# Antibody Fv design against a Lactobacillaceae HMA domain-containing protein

Target sequence: MLYVNTALMQDKIIDLLTNFDDANLTFKYVDKQGIKLRFETNATDLEAAAKKVKAAIKAQSWGSVLYFQVGVE

Starting Fv sequence: VH: QVQLVQSGSELKKPGASVKVSCKASGYTFTNSLMNWVRQAPGQGLEWMGWISTYDGEPTYAQGFTGRFVFSLDTSVSTAYLQISSLKAEDTAVYYCARLPLILDSSSNDYNGMAVWGQGTTVTVSS VL: DIQMTQSPSTLSASVGDRVTITCRASQSVEDSLAWYQQKPGKAPKLLIYKASTLESGVPSRFSGSGSGTEFTLTISSLQPDDFATYYCQQLDNFVFTFGQGTKLEIK

Folding the sequences together gives this model.
């Protein structure tokens, strides 16, 4: 399970991850618990996937200025 | 100018309640986390938690999940800390401090709290 | 929760000394670390953010370094205005833990 903690831009993050187009990684939105957005993934290396998700969010114009955290649980 | 101005000092008896205010100005109120930080006399800084000024959702640090309540009034750009059933151990200075969620002209980074209130001293004694 | 441990707890030094304060995180916080200065009766003042970036208006004798779990604050030549208590804080995980503080005293 991968998660993204953010207080803003939650819909944009869900959309970005559910349409993720990098390294054949896929993500399925599971639920939201306050600021925590939880996703299932086909990734075998969750830490590497988290780094790619962080980079993908930072590459967006709205994400480059956003406080957020990507983690694994 | 980005400012946080807190309400004045409070002298309370055990069992009473107190509500500390923190009024923000000079930035977009609704794009931040408002943090509350406690400092008991002669002690270090203790993070109590934050409230999102975007949606009003609070998060409390371990040990602050009972008698401590964060709230907002966005119409006056003000955050509140309420402490119920006051104990002598609640005697401290309480600070509010802003963490931006979005980098803009009013902030340089969210990897530090640049803007603090002046602190509110709450004294609980019989 | 991520624990932040500062050392030393108290440091005695003279004007002109080079001083170093350390902060250790119980797990990696990458570069999401801030340093604060606090004088008695005053709110904390941000000195360093993102481990090594100097806040505007802070003298260049202050510097920060480190990443992951080990961080240092250095004052290259101590001035009378620098006698205060210093705190680190991690900001990596929405749980913004402070170190216990380092009191810098005049020798």

The site on this HMA domain-containing protein centred on target loop residues V65 to F68, with A7, L8 and I35 nearby. The heavy-chain CDR-H3 ran along the loop, making backbone hydrogen bonds to target V65 and Y67. The light-chain CDR-L3 also met target Y67, and light-chain E30 formed a salt bridge with target K54.

Every structure and binding outcome here was computed, and nothing was measured. Numbering is sequential along each chain. Each mutant was built from and compared with the parent sequence, meaning the best design up to that point.

## 1. Heavy-chain W50N and Y110L, light-chain L91E

In terms of predicted binding, this mutant was a large step backward. In the parent, W50 lay against target I35, Y110 covered target L66 and Y67 and hydrogen-bonded to the L66 backbone, and the L91 backbone bonded to target Y67. The mutant could not be docked reliably. Removing two aromatic rings and adding a charge were all plausible costs.

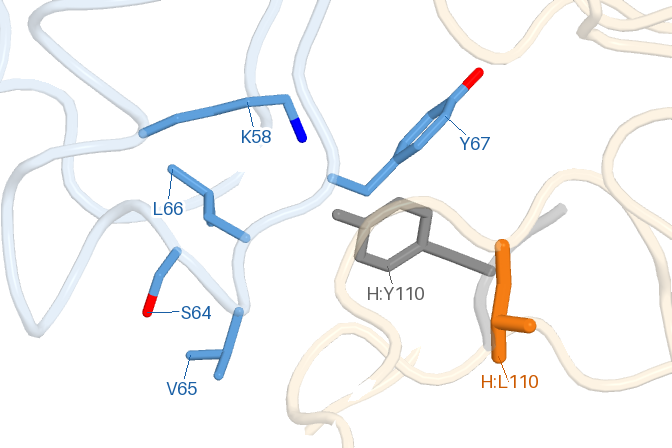
Heavy-chain Y110L overlaid on the parent pose near target L66 and Y67, with the old side chain gray, the new one orange and target residues blue. Dashes in these pictures mark polar contacts in a single prediction; some don't hold up in repeat predictions, and the text doesn't count them.

## 2. Heavy-chain L99V and I102Y, light-chain F94L

This variant lost much of its predicted affinity and had no dependable pose. L99 had only grazed target Y67, whereas I102 had rested on target L8, V65 and L66, and F94 had spanned target N5, I35 and Y67 to Q69. Tyrosine may have crowded the first patch, or leucine underfilled the second.

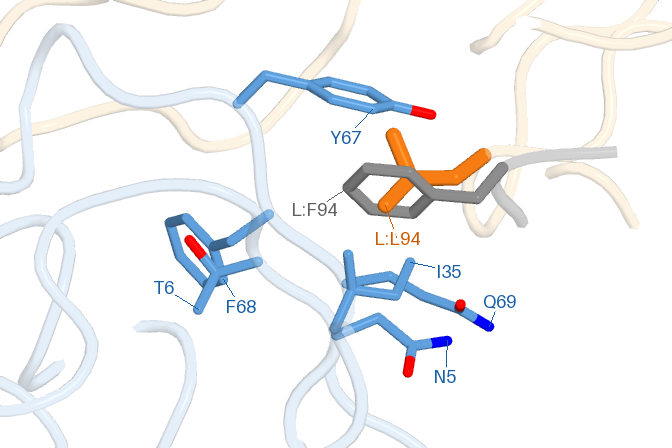
Light-chain F94L overlaid on the parent pose, with target N5, I35, Y67 and F68.

## 3. Heavy-chain W50V, light-chain D92Q

These mutations left the modelled hold on the target far looser, with no trustworthy pose. D92 had been at the fringe of target Y67 and Q69, while W50 had pressed on target I35. Valine has much less reach than tryptophan, making W50V the likelier cause, though this pair could not establish that.

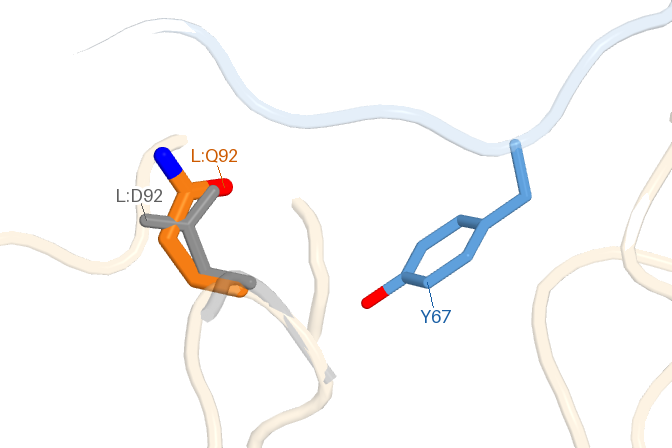
Light-chain D92Q overlaid on the parent pose beside target Y67.

## 4. Heavy-chain L101M, light-chain D92Y and N93Y

Given these mutations, the binder was expected to bind worse. M101 kept leucine's contacts with target A7, L8 and Y67, including the backbone bond. Y92 settled against target Q69, while Y93 stayed peripheral. Elsewhere, heavy-chain L103 lost its packing on target V65, and heavy-chain Y110 let go of target L66, suggesting that CDR-H3 had shifted.

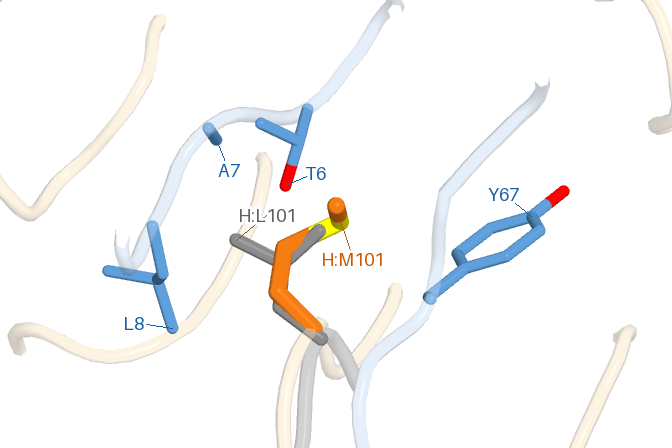
Heavy-chain L101M with target A7, L8 and Y67.

## 5. Heavy-chain L103M, light-chain F94N

This pair produced much weaker predicted binding and no credible complex. L103 had lain against target V65 and bonded to its backbone. Methionine preserved the hydrophobic character there, but asparagine put a small polar group where F94 had covered target I35, Y67 and F68, which seemed the more disruptive change.

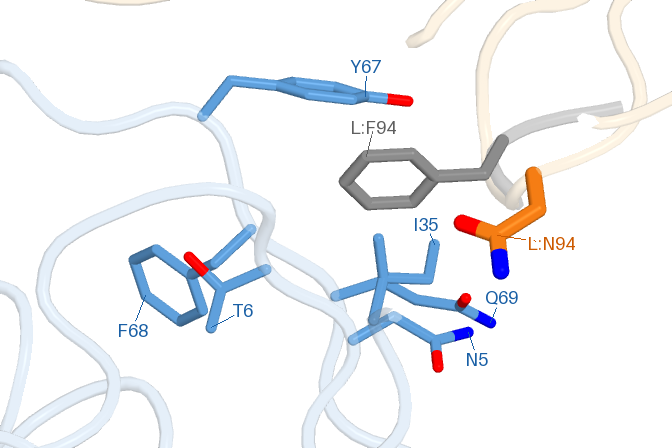
Light-chain F94N overlaid on the parent pose, with target I35, Y67 and F68.

## 6. Heavy-chain P100R and Y110W, light-chain E30D

For computed binding, this mutant was a step down from the parent. D30, one carbon shorter than glutamate, lost the salt bridge to target K54. W110 lay across target V65, L66 and Y67 but lacked tyrosine's hydrogen bond to the L66 backbone. R100, like the proline, only brushed target Y67. The cost could not be assigned to one mutation.

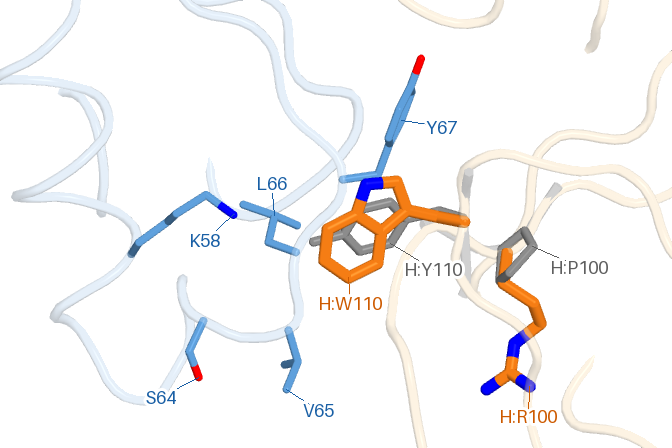
Heavy-chain Y110W and P100R, with target V65, L66 and Y67.

## 7. Heavy-chain I102Q and L103T

The doubly substituted binder lost predicted affinity. Q102 still met target L8, V65 and L66, and T103 kept the backbone bond to target V65 but no longer packed against it. Heavy-chain L101 also lost its packing on target Y67, and heavy-chain Y110 its contacts with target L66. Polar side chains probably suited this greasy surface poorly, even with the backbone pairing intact.

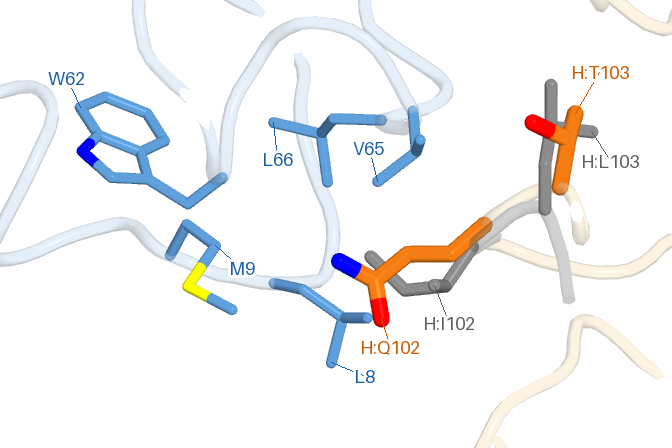
Heavy-chain I102Q and L103T, with target L8, V65 and L66.

## 8. Heavy-chain L103F and N111L, light-chain D92Y

These mutations tightened the modelled hold on the target, and all three were carried forward. F103 kept the backbone bond to target V65 and extended its packing from V65 to L66 and Y67. L111 reached target Y67, where asparagine had made no lasting contact, and Y92 rested on target Q69.

Heavy-chain Y110 lost its packing and hydrogen bond at target L66, so these were evidently dispensable here. Broader hydrophobic coverage plausibly explained the gain, but no mutation was isolated, and D92Y had also appeared in the weaker mutant 4.

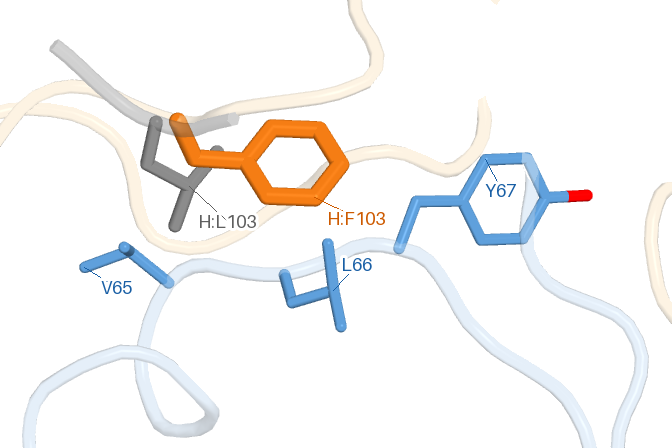
Heavy-chain L103F with target V65, L66 and Y67.

## 9. Light-chain F96L

With F96L, the binder was predicted to bind better, and the mutation joined the parent sequence. Phenylalanine had lain against target Y67, which leucine scarcely reached. Meanwhile, light-chain F94 gave up target Q69 but gained packing on target T6 and a backbone hydrogen bond to target Y67. The smaller side chain may have let CDR-L3 seat more favorably, trading its own contact for better ones nearby.

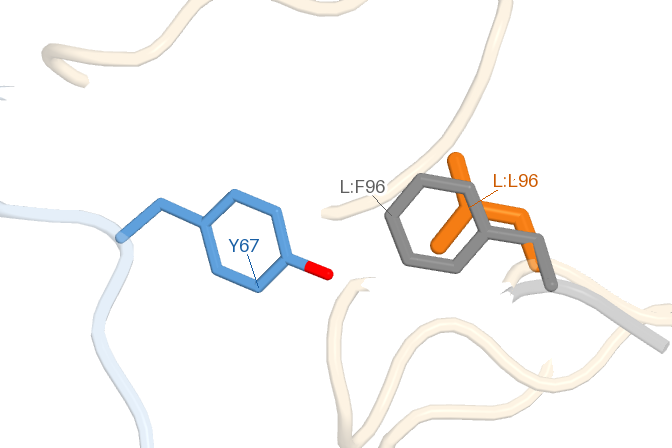
Light-chain F96L beside target Y67.

## 10. Heavy-chain I102E, N108Y and A114S

These mutations produced far weaker computed binding, and the pose became uncertain. Neither N108 nor A114 had made a stable target contact. I102E, however, brought a carboxylate to hydrophobic target L8, V65 and L66. Burying an unpaired charge is costly, so this was the leading suspect, though effects on loop shape remained possible.

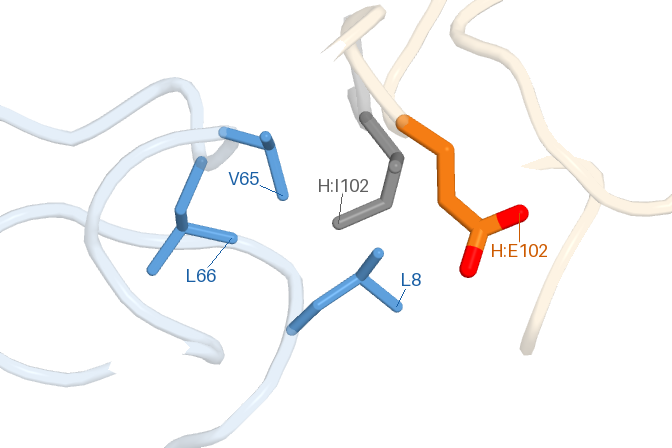
Heavy-chain I102E overlaid on the parent pose, with target L8, V65 and L66.

## 11. Heavy-chain L101V and F103I

In predicted binding, this mutant fell far behind the parent and had no reliable placement. L101 had covered target A7 and L8, and F103 target V65 to Y67, while their backbones bonded to target Y67 and V65 respectively. Both replacements were hydrophobic but smaller and branched close to the backbone, suggesting that reach and shape mattered too.

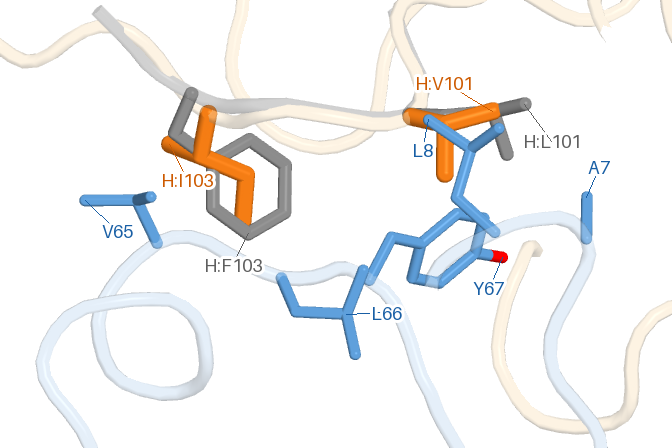
Heavy-chain L101V and F103I, with target A7, L8 and V65 to Y67.

## 12. Heavy-chain P100N

The P100N variant suffered a large loss of predicted affinity. Both proline and asparagine merely skimmed target Y67, so the contacts did not explain it. Proline restricts the backbone and may have held the adjoining heavy-chain residues 101 to 103 in their binding shape. That reading also fitted mutant 6, which had replaced this proline and lost ground.

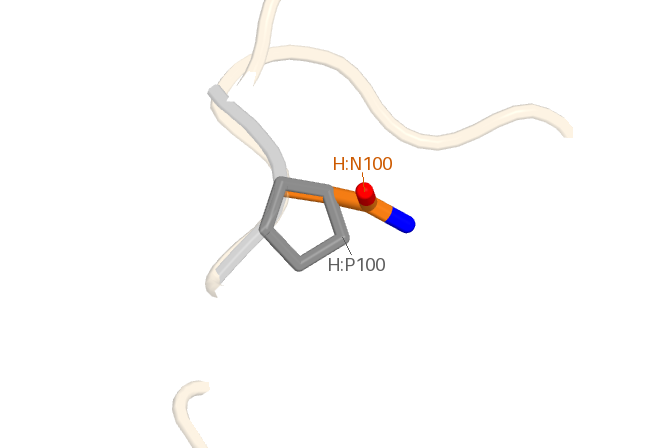
Heavy-chain P100N, with no target residue near enough to draw.

## 13. Heavy-chain Y54F, light-chain L91I and N93S

This combination left the computed hold much looser, without a convincing pose. Y54 had leaned on target L8, the L91 backbone had bonded to target Y67, and N93 had lightly touched target N5, Y67 and Q69. The substitutions were conservative, and the old contacts singled out no cause. A lost hydroxyl or a reshaped CDR-L3 could have contributed.

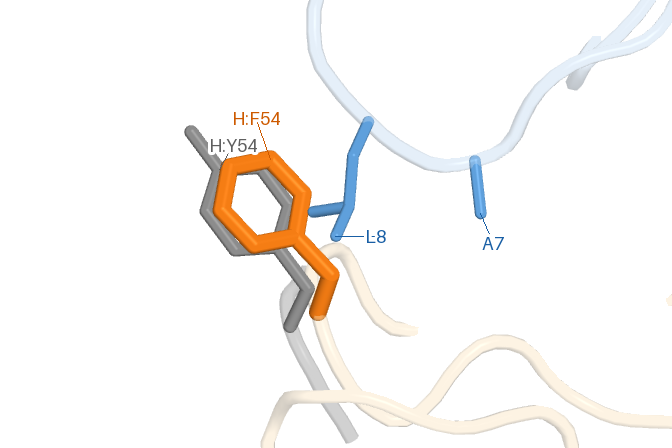
Heavy-chain Y54F with target A7 and L8.

## 14. Light-chain N93Y and F94W

Carrying these mutations, the binder was expected to bind far worse, and no dependable complex emerged. N93 had been marginal, but F94 had fitted among target N5, T6, I35, Y67 and F68. Tryptophan may have been too bulky for that space, although N93Y, also present in the weaker mutant 4, could have shared the blame.

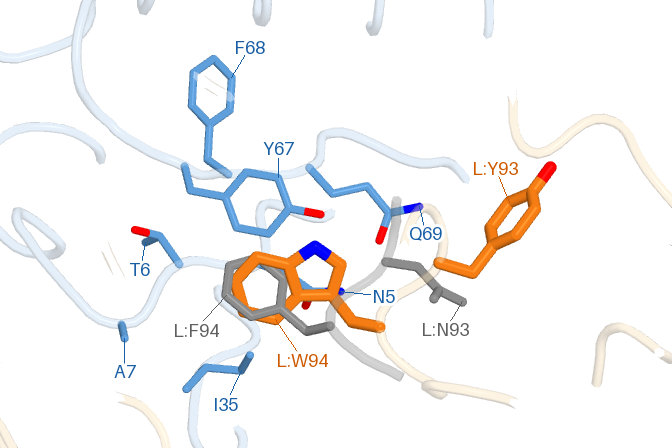
Light-chain F94W and N93Y, with target N5, T6, I35, Y67 and F68.

## 15. Light-chain F94T

F94T alone produced much weaker predicted binding and no credible pose. Threonine was probably too small and polar to replace the ring's packing against target I35, Y67 and F68. Leucine, asparagine and tryptophan at this position had also appeared in much weaker mutants, consistent with a space that closely matched phenylalanine.

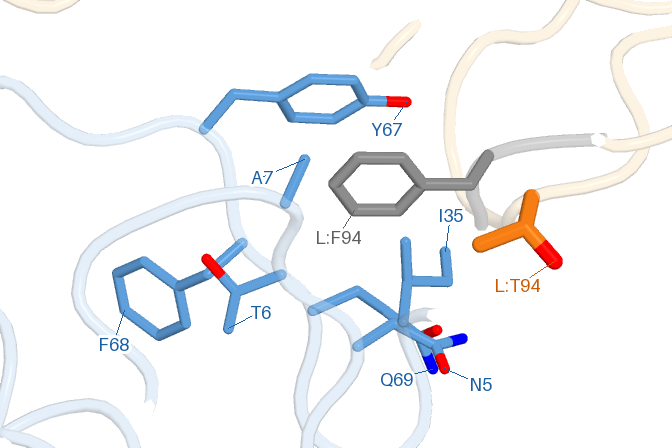
Light-chain F94T overlaid on the parent pose, with target I35, Y67 and F68.

## 16. Heavy-chain P58T, light-chain E55D

In modelled binding, this pair was an improvement, and both mutations were kept. Neither position made a persistent target contact before or after, so the contacts offered no explanation. An indirect adjustment of CDR-H2 or CDR-L2 was possible, but neither mutation could be credited separately.

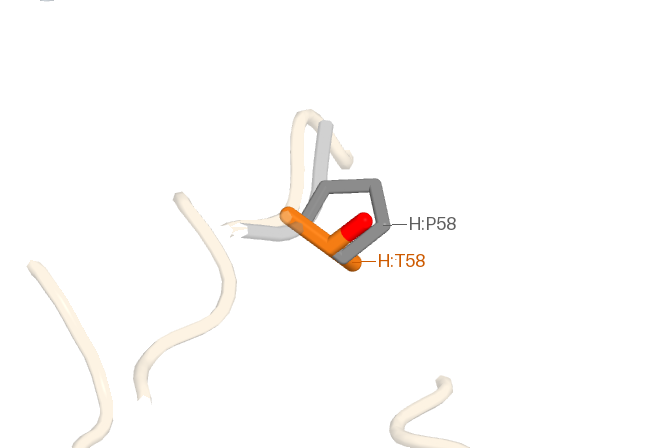
Heavy-chain P58T, with no target residue close enough to appear.

## 17. Heavy-chain W50V

The W50V variant lost a great deal of predicted affinity and could not be placed reliably. Valine presumably fell short of target I35, against which the tryptophan had rested, and the large ring may also have supported neighbouring loops. This single mutation supported the view that losing W50 had hurt mutants 1 and 3.

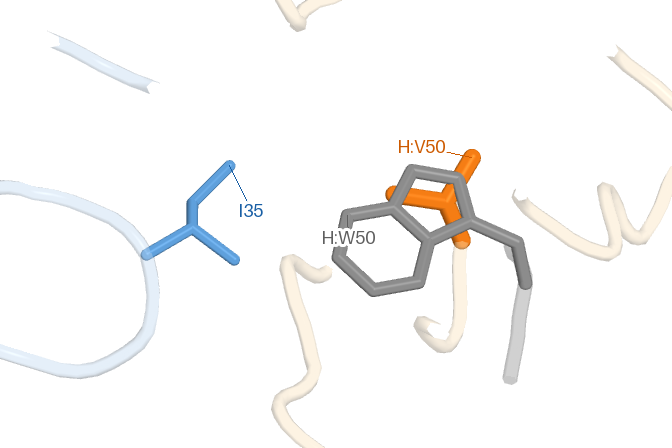
Heavy-chain W50V overlaid on the parent pose beside target I35.

## The best design and what the target favored

Mutant 16 was the best overall, with a confidently modelled interface and far better predicted binding than the start. It carried heavy-chain P58T, L103F and N111L, and light-chain E55D, D92Y and F96L.

Final Fv sequence: VH: QVQLVQSGSELKKPGASVKVSCKASGYTFTNSLMNWVRQAPGQGLEWMGWISTYDGETTYAQGFTGRFVFSLDTSVSTAYLQISSLKAEDTAVYYCARLPLIFDSSSNDYLGMAVWGQGTTVTVSS VL: DIQMTQSPSTLSASVGDRVTITCRASQSVEDSLAWYQQKPGKAPKLLIYKASTLDSGVPSRFSGSGSGTEFTLTISSLQPDDFATYYCQQLYNFVLTFGQGTKLEIK

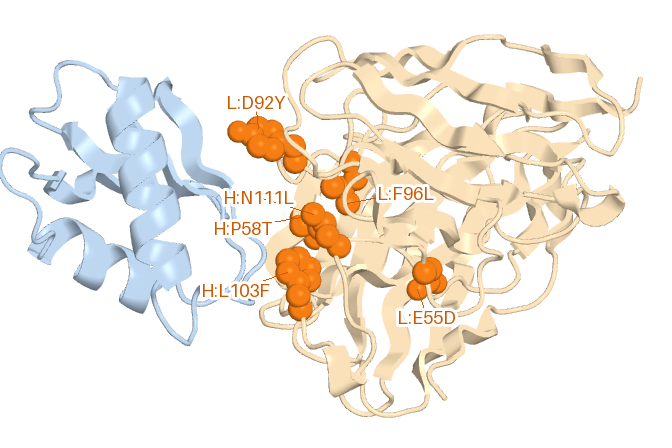
The final complex, with the target pale blue, the binder pale orange and side chains that differ from the start as orange spheres.

The predictions favored hydrophobic coverage of target L8, I35 and V65 to F68, anchored by backbone hydrogen bonds. In the heavy chain, that meant leucine at 101 and isoleucine at 102 over target L8, phenylalanine at 103 across target V65 to Y67, and leucine at 111 against target Y67. At the edges, the best design had light-chain Y92 on target Q69 and light-chain E30 long enough to reach target K54. These preferences all came from combined mutations.

Single mutations gave the clearest guidance. The predictions favored heavy-chain tryptophan at 50 against target I35, heavy-chain proline at 100, and light-chain phenylalanine at 94 among target I35, Y67 and F68, with the smaller leucine at light-chain 96. They disfavored shrinking heavy-chain W50 or light-chain F94 and replacing heavy-chain P100. Less certainly, they argued against polar or charged side chains at heavy-chain 102 and 103, and against extra bulk at heavy-chain 102 or light-chain 94.